Substitutions in a minibinder against a plant leucine-rich repeat protein

The surface that the binder covered was a patch of short strands and the loops around them, where exposed backbone ran alongside aromatic, aliphatic and positively charged side chains. It belonged to a leucine-rich repeat-containing N-terminal plant-type domain-containing protein from Coluteocarpeae. All structures and effects on binding described here were computed, not measured.

The target sequence, possibly one domain of that protein: MSSIHITLSFLFLFIFNFQELFAAPTRHLCRPEQRDALLEFKNEFEVRKSSFDECYVNGSYVSPYPKTVSWTNNSDCCYWDGIKCDAKSGEVIELDLSCSCLHGRLHSHTSQIPSIIENLSHLTSLDLSYNQFSGQIPSIIGNLSHLTSLRLRFNQFFWSDSVFTWKALSSKLSRSIS

The starting minibinder, 70 residues long: KKYRVDLEITIKEIDGELYLFIRIDIYADSDELEDLKFIIDDDGKIHIIAQNTKKKGGTRRSEFIIKLKK

Here is the predicted structure of the unmutated complex.
């Protein structure tokens, strides 16, 4: 008699101990401040039928869909459509709402825009292209000190003749024109 | 003045050199915005200066590629 008998309780203990042995990476999940800022930003806009049949995004043609439908309070914002987080820190680094069936007017004085600046300070990429956004481009977007990509094409934005400061640029400049 | 615009700004590294790419499309019928010039000052502020040198409007498409020092 050399058979090994594994009861349900020993199997349960083995699974738990095995999970601890292969513990998931200590990944930081989306901070509540980041999630709340994104939800407040979402609440500024309506989902409407897109005026685009397809969009050219990241080298591919894609169909419009409302990415923000996946944005729920009971889920980690790092897994929302259009959100990318840094794998090590859990900071939101990309906000891609391109081709998202969104309609609305951006206001630089609303609490939602300053909240994005304050709580998504590690954002490196912002893409709002292929929507029905309107209003003046909020100059305070340039206060995102890590921002290296800003895409606002194919909307109804307006720009006044004003000074635009992009802090990521100023931290990296020795000016050279080619 | 206010202009309907399409704006795209990116920073890319190409062959070890850092570049700033700026694309601006202006949708206007104004002669006064036929040509755009931009300046980046030492503080990193981007200034867009409209040069009143043209008649007849339409869509103006401008691309700027600026080599940055890493």
């Amino acid at each position: 008699m050399s058979s090994i008998h594994i009861t349900l309780s020993f199997l349960f203990l083995f699974i738990f101990n095995f999970q601890e042995l292969f513990a998931a990476p200590t990944r930081h999940l989306c901070r509540p401040e980041q999630r709340d800022a994104l939800l407040e930003f979402k609440n500024e806009f309506e989902v409407r039928k897109s005026s685009f049949d397809e969009c050219y995004v990241n080298g591919s043609y894609v169909s419009p869909y409302p990415k923000t439908v996946s944005w729920t309070n009971n889920s980690d914002c790092c897994y929302w459509d259009g959100i990318k987080c840094d794998a090590k820190s859990g900071e939101v680094i990309e906000l891609d709402l391109s081709c998202s069936c969104l309609h609305g007017r951006l206001h630089s004085h609303t609490s939602q825009i300053p909240s994005i600046i304050e709580n998504l300070s590690h954002l490196t990429s912002l893409d709002l292209s292929y929507n029905q956004f309107s209003g003046q481009i909020p100059s305070i977007i340039g206060n995102l000190s890590h921002l290296t990509s800003l895409r606002l094409r194919f909307n109804q934005f307006f720009w006044s003749d004003s000074v635009f400061t992009w802090k990521a640029l100023s931290s990296k400049l020795s000016r050279s024109i080619s | 003045k206010k202009y309907r615009v399409d704006l795209e700004i990116t920073i890319k590294e190409i062959d070890g050199e850092l570049y700033l790419f700026i694309r601006i499309d202006i949708y206007a019928d104004s002669d006064e915005l036929e040509d755009l010039k931009f300046i980046i000052d030492d503080d990193g502020k981007i200034h867009i200066i409209a040069q009143n040198t043209k008649k007849k409007g339409g869509t103006r498409r401008s691309e700027f590629i600026i080599k940055l020092k890493k």

In the starting model, the binder's first strand paired with the target's backbone, while its fourth strand lay against target V163, F164 and T165. Each mutant was built on the working design, meaning the best so far, and compared with it.

Mutant 1. We began with Y3W, R4W and R23D. Binder Y3 had shared a backbone hydrogen bond with target W159, R4 had contacted target N155, Q156 and F158, and R23 had sat against the like-charged target R153. Predicted binding was unchanged, so the starting design stayed. W3 kept its backbone bond and reached target D161, W4 retained only target Q156, and D23 scarcely met target R153. Relief of charge repulsion may have been offset by the losses at position 4.

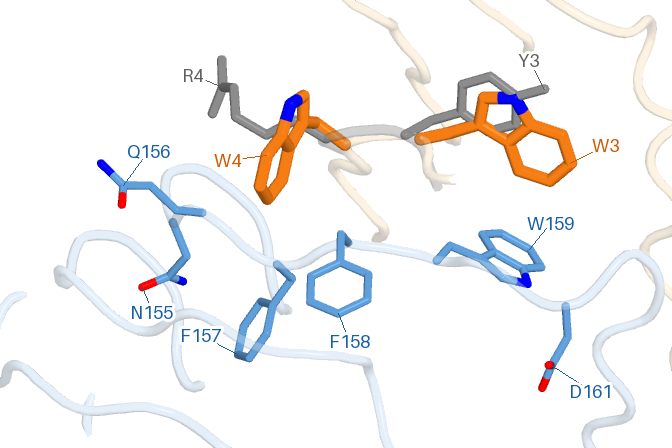
R4W and Y3W, with old side chains in gray and new ones in orange, beside target N155, Q156, F158, W159 and D161 in blue. Dashes in these pictures mark polar contacts in a single prediction; the text counts only contacts that most of the models share.

Mutant 2. D6E and L7Y altered the first strand, where D6 had touched target R153 and bonded to the backbone of F154, and L7 had rested on target I137 while pairing with L152. Predicted binding was far weaker, and both substitutions were dropped. The complex could not be modelled reliably. Tyrosine may have been too bulky for the leucine's place, though D6E could also have been responsible.

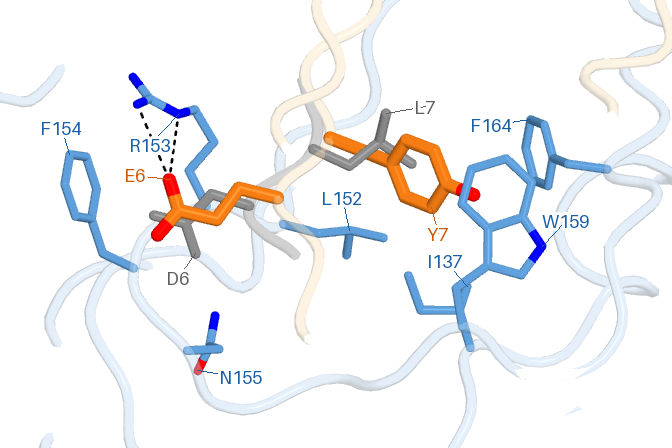
L7Y and D6E near target I137, L152, R153 and F154.

Mutant 3. D42E lengthened an acidic side chain in a binder loop that had no lasting contact with the target. It made no appreciable difference to predicted binding and was not kept. E42 also stayed clear of the target, which probably explains the result, despite some added packing elsewhere.

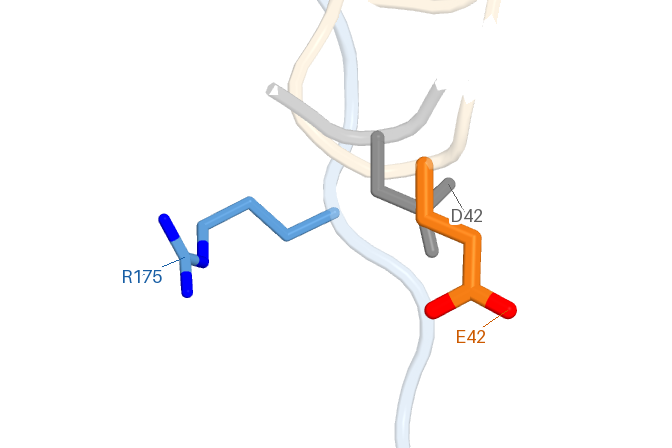
D42E shown with target R175.

Mutant 4. Next came Y3K, D6A and I11Y. Binder Y3 had paired with the backbone of target W159, D6 had met target R153 and F154, and I11 had both paired with and leaned on target T148. The mutant underperformed in silico and was set aside. With no trustworthy placement of the binder, there were no new contacts to read, and the loss could not be pinned on any one substitution.

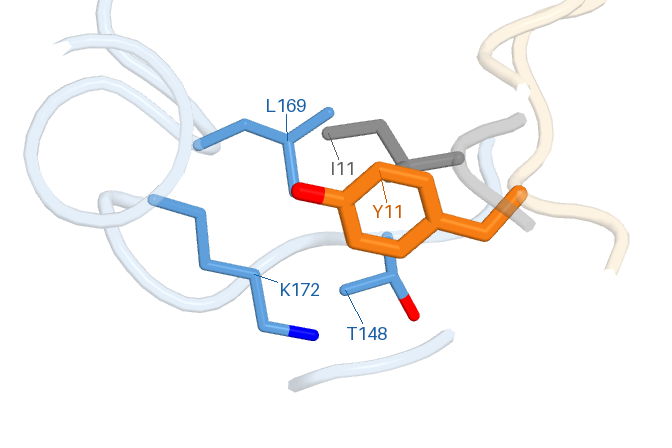
I11Y beside target T148, L169 and K172.

Mutant 5. L7Q and K45L replaced the binder leucine that touched target I137 and L152, and a fourth-strand lysine lying over target V163 and T165. Together they were expected to reduce affinity sharply, and neither was retained. No dependable bound structure emerged. Both mutants that put a more polar side chain at position 7 had fared very poorly, suggesting a need for a hydrophobic fit there, although neither changed that position alone.

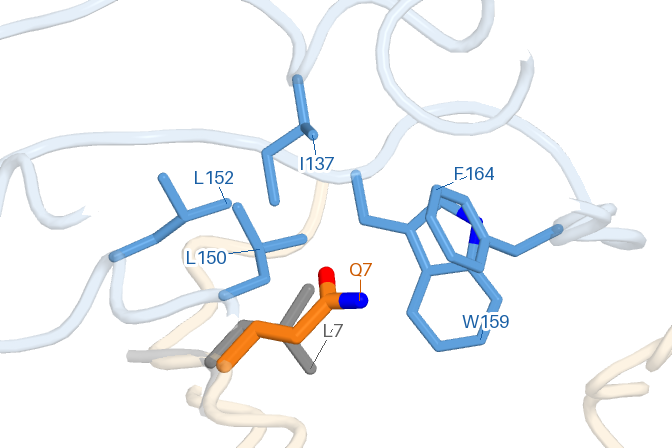
L7Q among target I137, L150, L152, W159 and F164.

Mutant 6. T10I and D25I introduced isoleucines on the first and second strands. Binder T10 had only grazed target T148, S149, R151 and W166, whereas D25 had formed a salt bridge with target R153. Predicted binding held level, and the working design stood. I10 settled against target R151, and I25 gave up the salt bridge, but binder D6 now formed one with the same arginine, perhaps compensating.

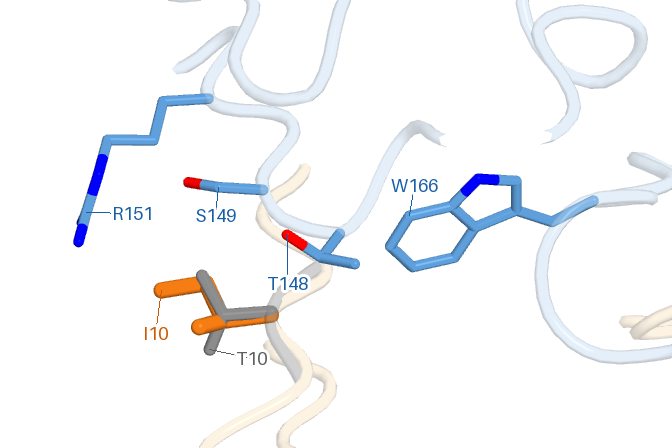
T10I near target T148, S149, R151 and W166.

Mutant 7. Y3F removed the hydroxyl from the binder tyrosine whose backbone bonded to target W159. This mutant outperformed the starting design in silico and became the working design. F3 kept that bond and gained nothing new, while binder L20 and I46 each lost an interaction. The credit belonged to this lone substitution, but the contacts did not explain it.

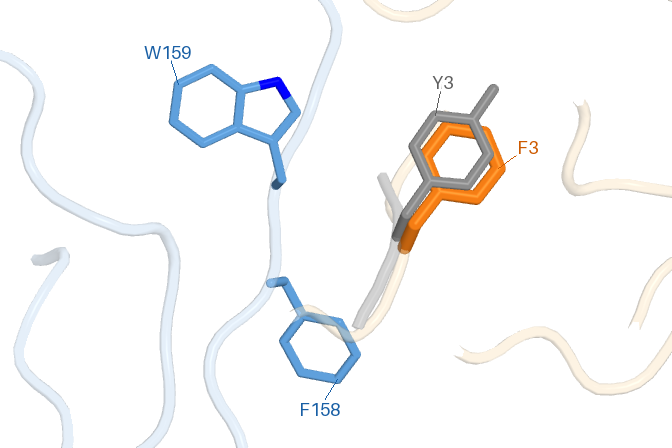
Y3F beside target F158 and W159.

Mutant 8. T10I returned, now with I46L. In the working design, T10 had touched target S149, and I46, on the fourth strand, had touched target L169. Predicted binding improved, and both were carried forward. I10 lay against target R151, while L46 packed with target W166 and hydrogen-bonded to its backbone. A better-seated fourth strand may have helped, as may isoleucine's fit against the hydrocarbon part of the arginine, but neither substitution was tested alone.

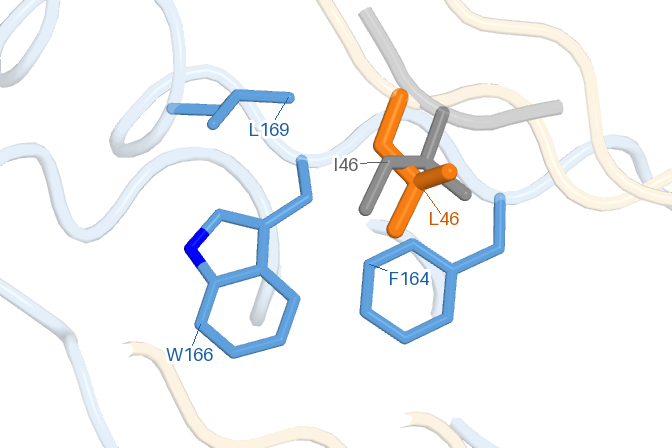
I46L near target F164, W166 and L169.

Mutant 9. K2E, I11Q and E34L were made together. Binder K2 had touched target F158 and S160 close to the positive R105, I11 had contacted target T148 and L169, and loop residue E34 had lacked a stable partner. The combination was expected to enhance affinity and became the working design. E2 kept target F158 without the like-charge pairing, and Q11 held on to target T148. L34 reached target W159, as binder L7 and I24 now did too. Fuller burial of that tryptophan and reduced repulsion were both plausible causes.

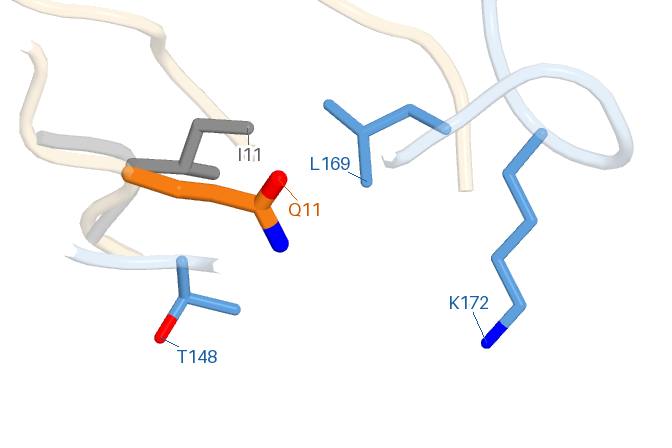
I11Q beside target T148, L169 and K172.

Mutant 10. K54P put proline into a binder loop, at a lysine that had made no persistent target contact. Predicted binding was about the same, and the lysine stayed. The proline did not engage the target either, so stiffening this loop apparently mattered little.

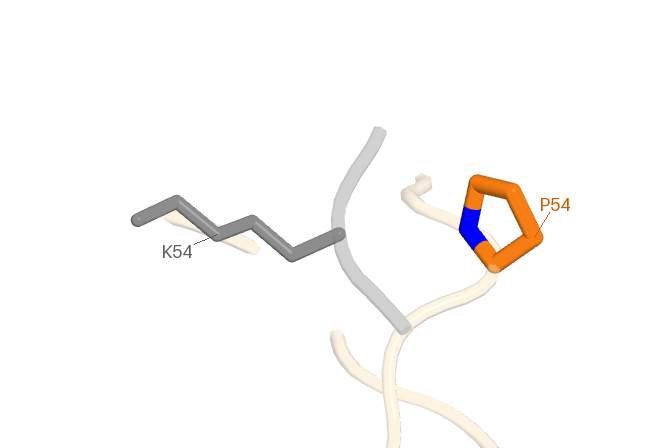
K54P, with the old binder laid onto the new pose and no target residue near enough to draw.

Mutant 11. R23K, L34K and H47K each brought in a lysine. Binder R23 had adjoined target R153, L34 had covered target W159, and H47 had hydrogen-bonded to target T165. Predicted binding was reduced, and the set was discarded. K23 only brushed target R153, K47 rested on target V163, and K34 left the interface. Binder A50 and N52 also lost backbone bonds to target S162 and D161. Replacing a hydrophobic neighbour of the tryptophan with a charge probably contributed, as may the loosening along the fourth strand.

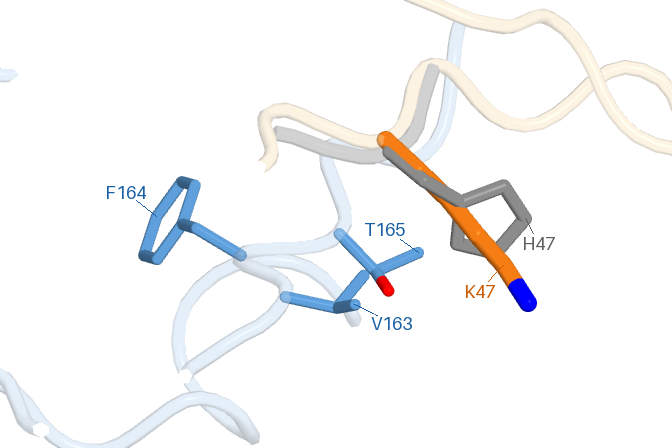
H47K near target V163, F164 and T165.

Mutant 12. L20F enlarged a second-strand residue that touched target W166, and I48V trimmed a fourth-strand residue nestled against target W159 and F164. The mutant underperformed by a wide margin in silico and was not adopted. F20 still met target W166. V48 kept its backbone bond to target F164 but no longer packed against it, and neither did binder L7, while binder L34 lost target W159. The hydrophobic cluster seemed sensitive to shape, whether through a gap left by valine or crowding by phenylalanine.

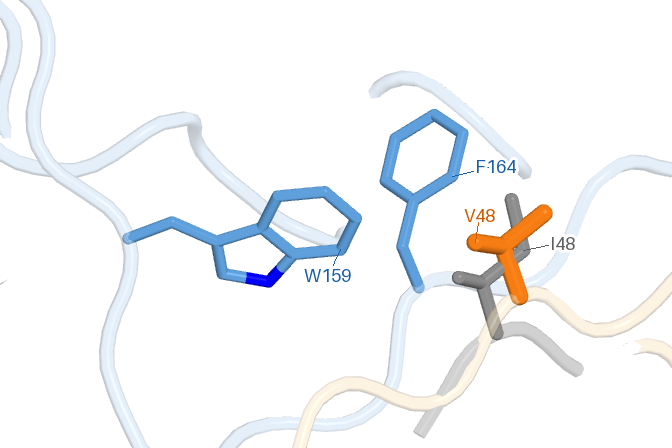
I48V beside target W159 and F164.

Mutant 13. K45N, H47F and A50P all fell on the fourth strand. Binder K45 had touched target T165 and the like-charged K167, H47 had bonded to target T165, and A50 had paired with target S162. The set was expected neither to help nor to hurt, and was left behind. N45 made only glancing contact, and F47 lay over target V163 and T165. P50, which has no amide hydrogen to donate, lost the backbone bond but fitted against target W159 through S162. New packing may have balanced the lost hydrogen bonds.

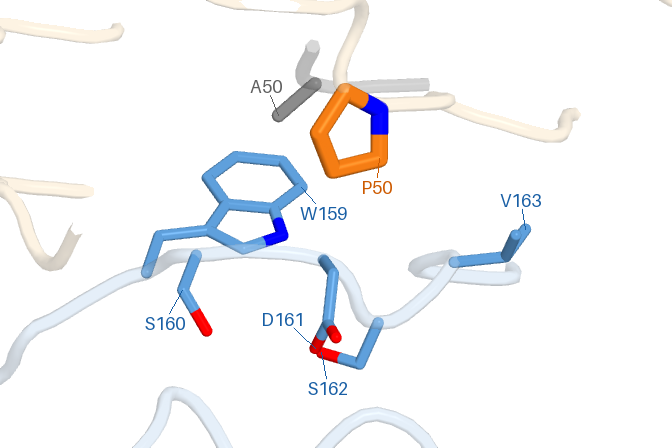
A50P alongside target W159, S160, D161, S162 and V163.

Mutant 14. L36K changed a third-strand leucine that had rested on target W159. Predicted binding was weaker, so the leucine remained. K36 found no stable partner, and binder L7 and L34 also came away from the tryptophan. As a single substitution, this was the most direct evidence that the site preferred hydrophobic company, presumably because a charge is costly to bury.

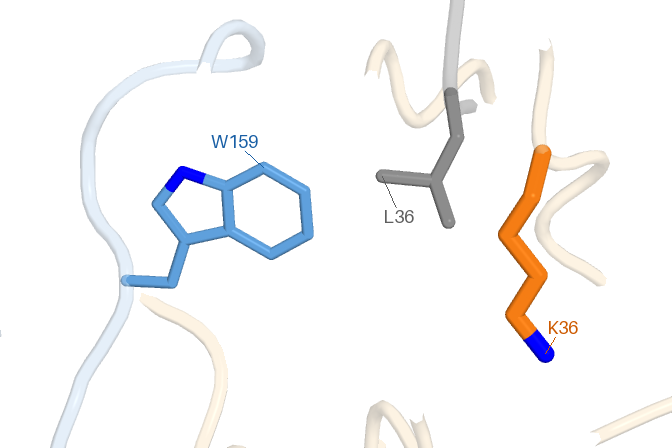
L36K near target W159.

Mutant 15. F3W and D42L altered the binder residue paired with the backbone of target W159 and a loop residue with no regular target contact. Predicted affinity was essentially unchanged, and neither was taken up. W3 preserved the backbone bond and added contact with target S160, while L42 stayed off the interface. Position 3 seemed to have room for a larger ring, without evident benefit.

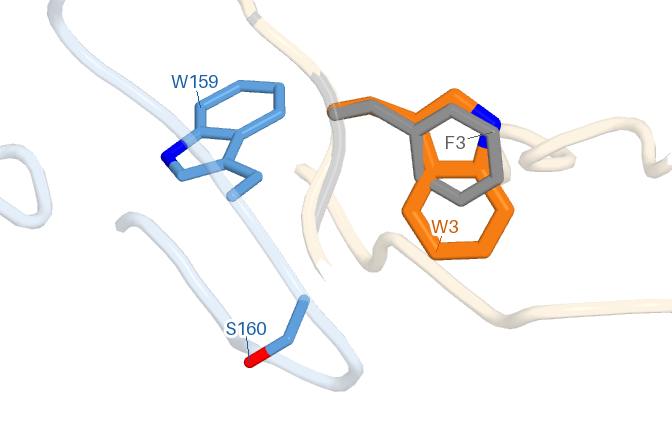
F3W beside target W159 and S160.

The best design overall was mutant 9, which carried K2E, Y3F, T10I, I11Q, E34L and I46L. Its predicted binding was far stronger than that of the starting design, and its interface was modelled with confidence.

Its sequence: KEFRVDLEIIQKEIDGELYLFIRIDIYADSDELLDLKFIIDDDGKLHIIAQNTKKKGGTRRSEFIIKLKK

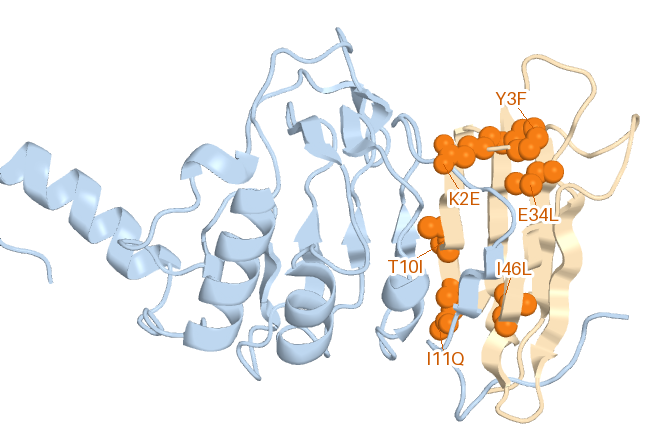
The final complex, with the target in pale blue, the binder in pale orange and side chains that differ from the start as orange spheres.

So what did this target want from a binder? The predictions favored backbone pairing along two edges: binder positions 3, 5, 7, 9 and 11 with the target stretch from W159 back to T148, and positions 46, 48 and 50 with target W166, F164 and S162. Between them, they favored closely fitted aliphatic side chains around target W159, F164 and W166, supplied by binder L7, I9, L20, I24, L34, L36 and I48. Phenylalanine was preferred to tyrosine at position 3, while binder E2, I10, Q11, L34 and L46 earned their places only in combinations. Loop positions 42 and 54 were indifferent to the changes tried.

The clearest thing to avoid was lysine beside target W159, at binder position 36 and probably 34. With less certainty about the individual culprit, the predictions also argued against polar or bulky replacements for binder L7, and against resizing binder L20 and I48 together.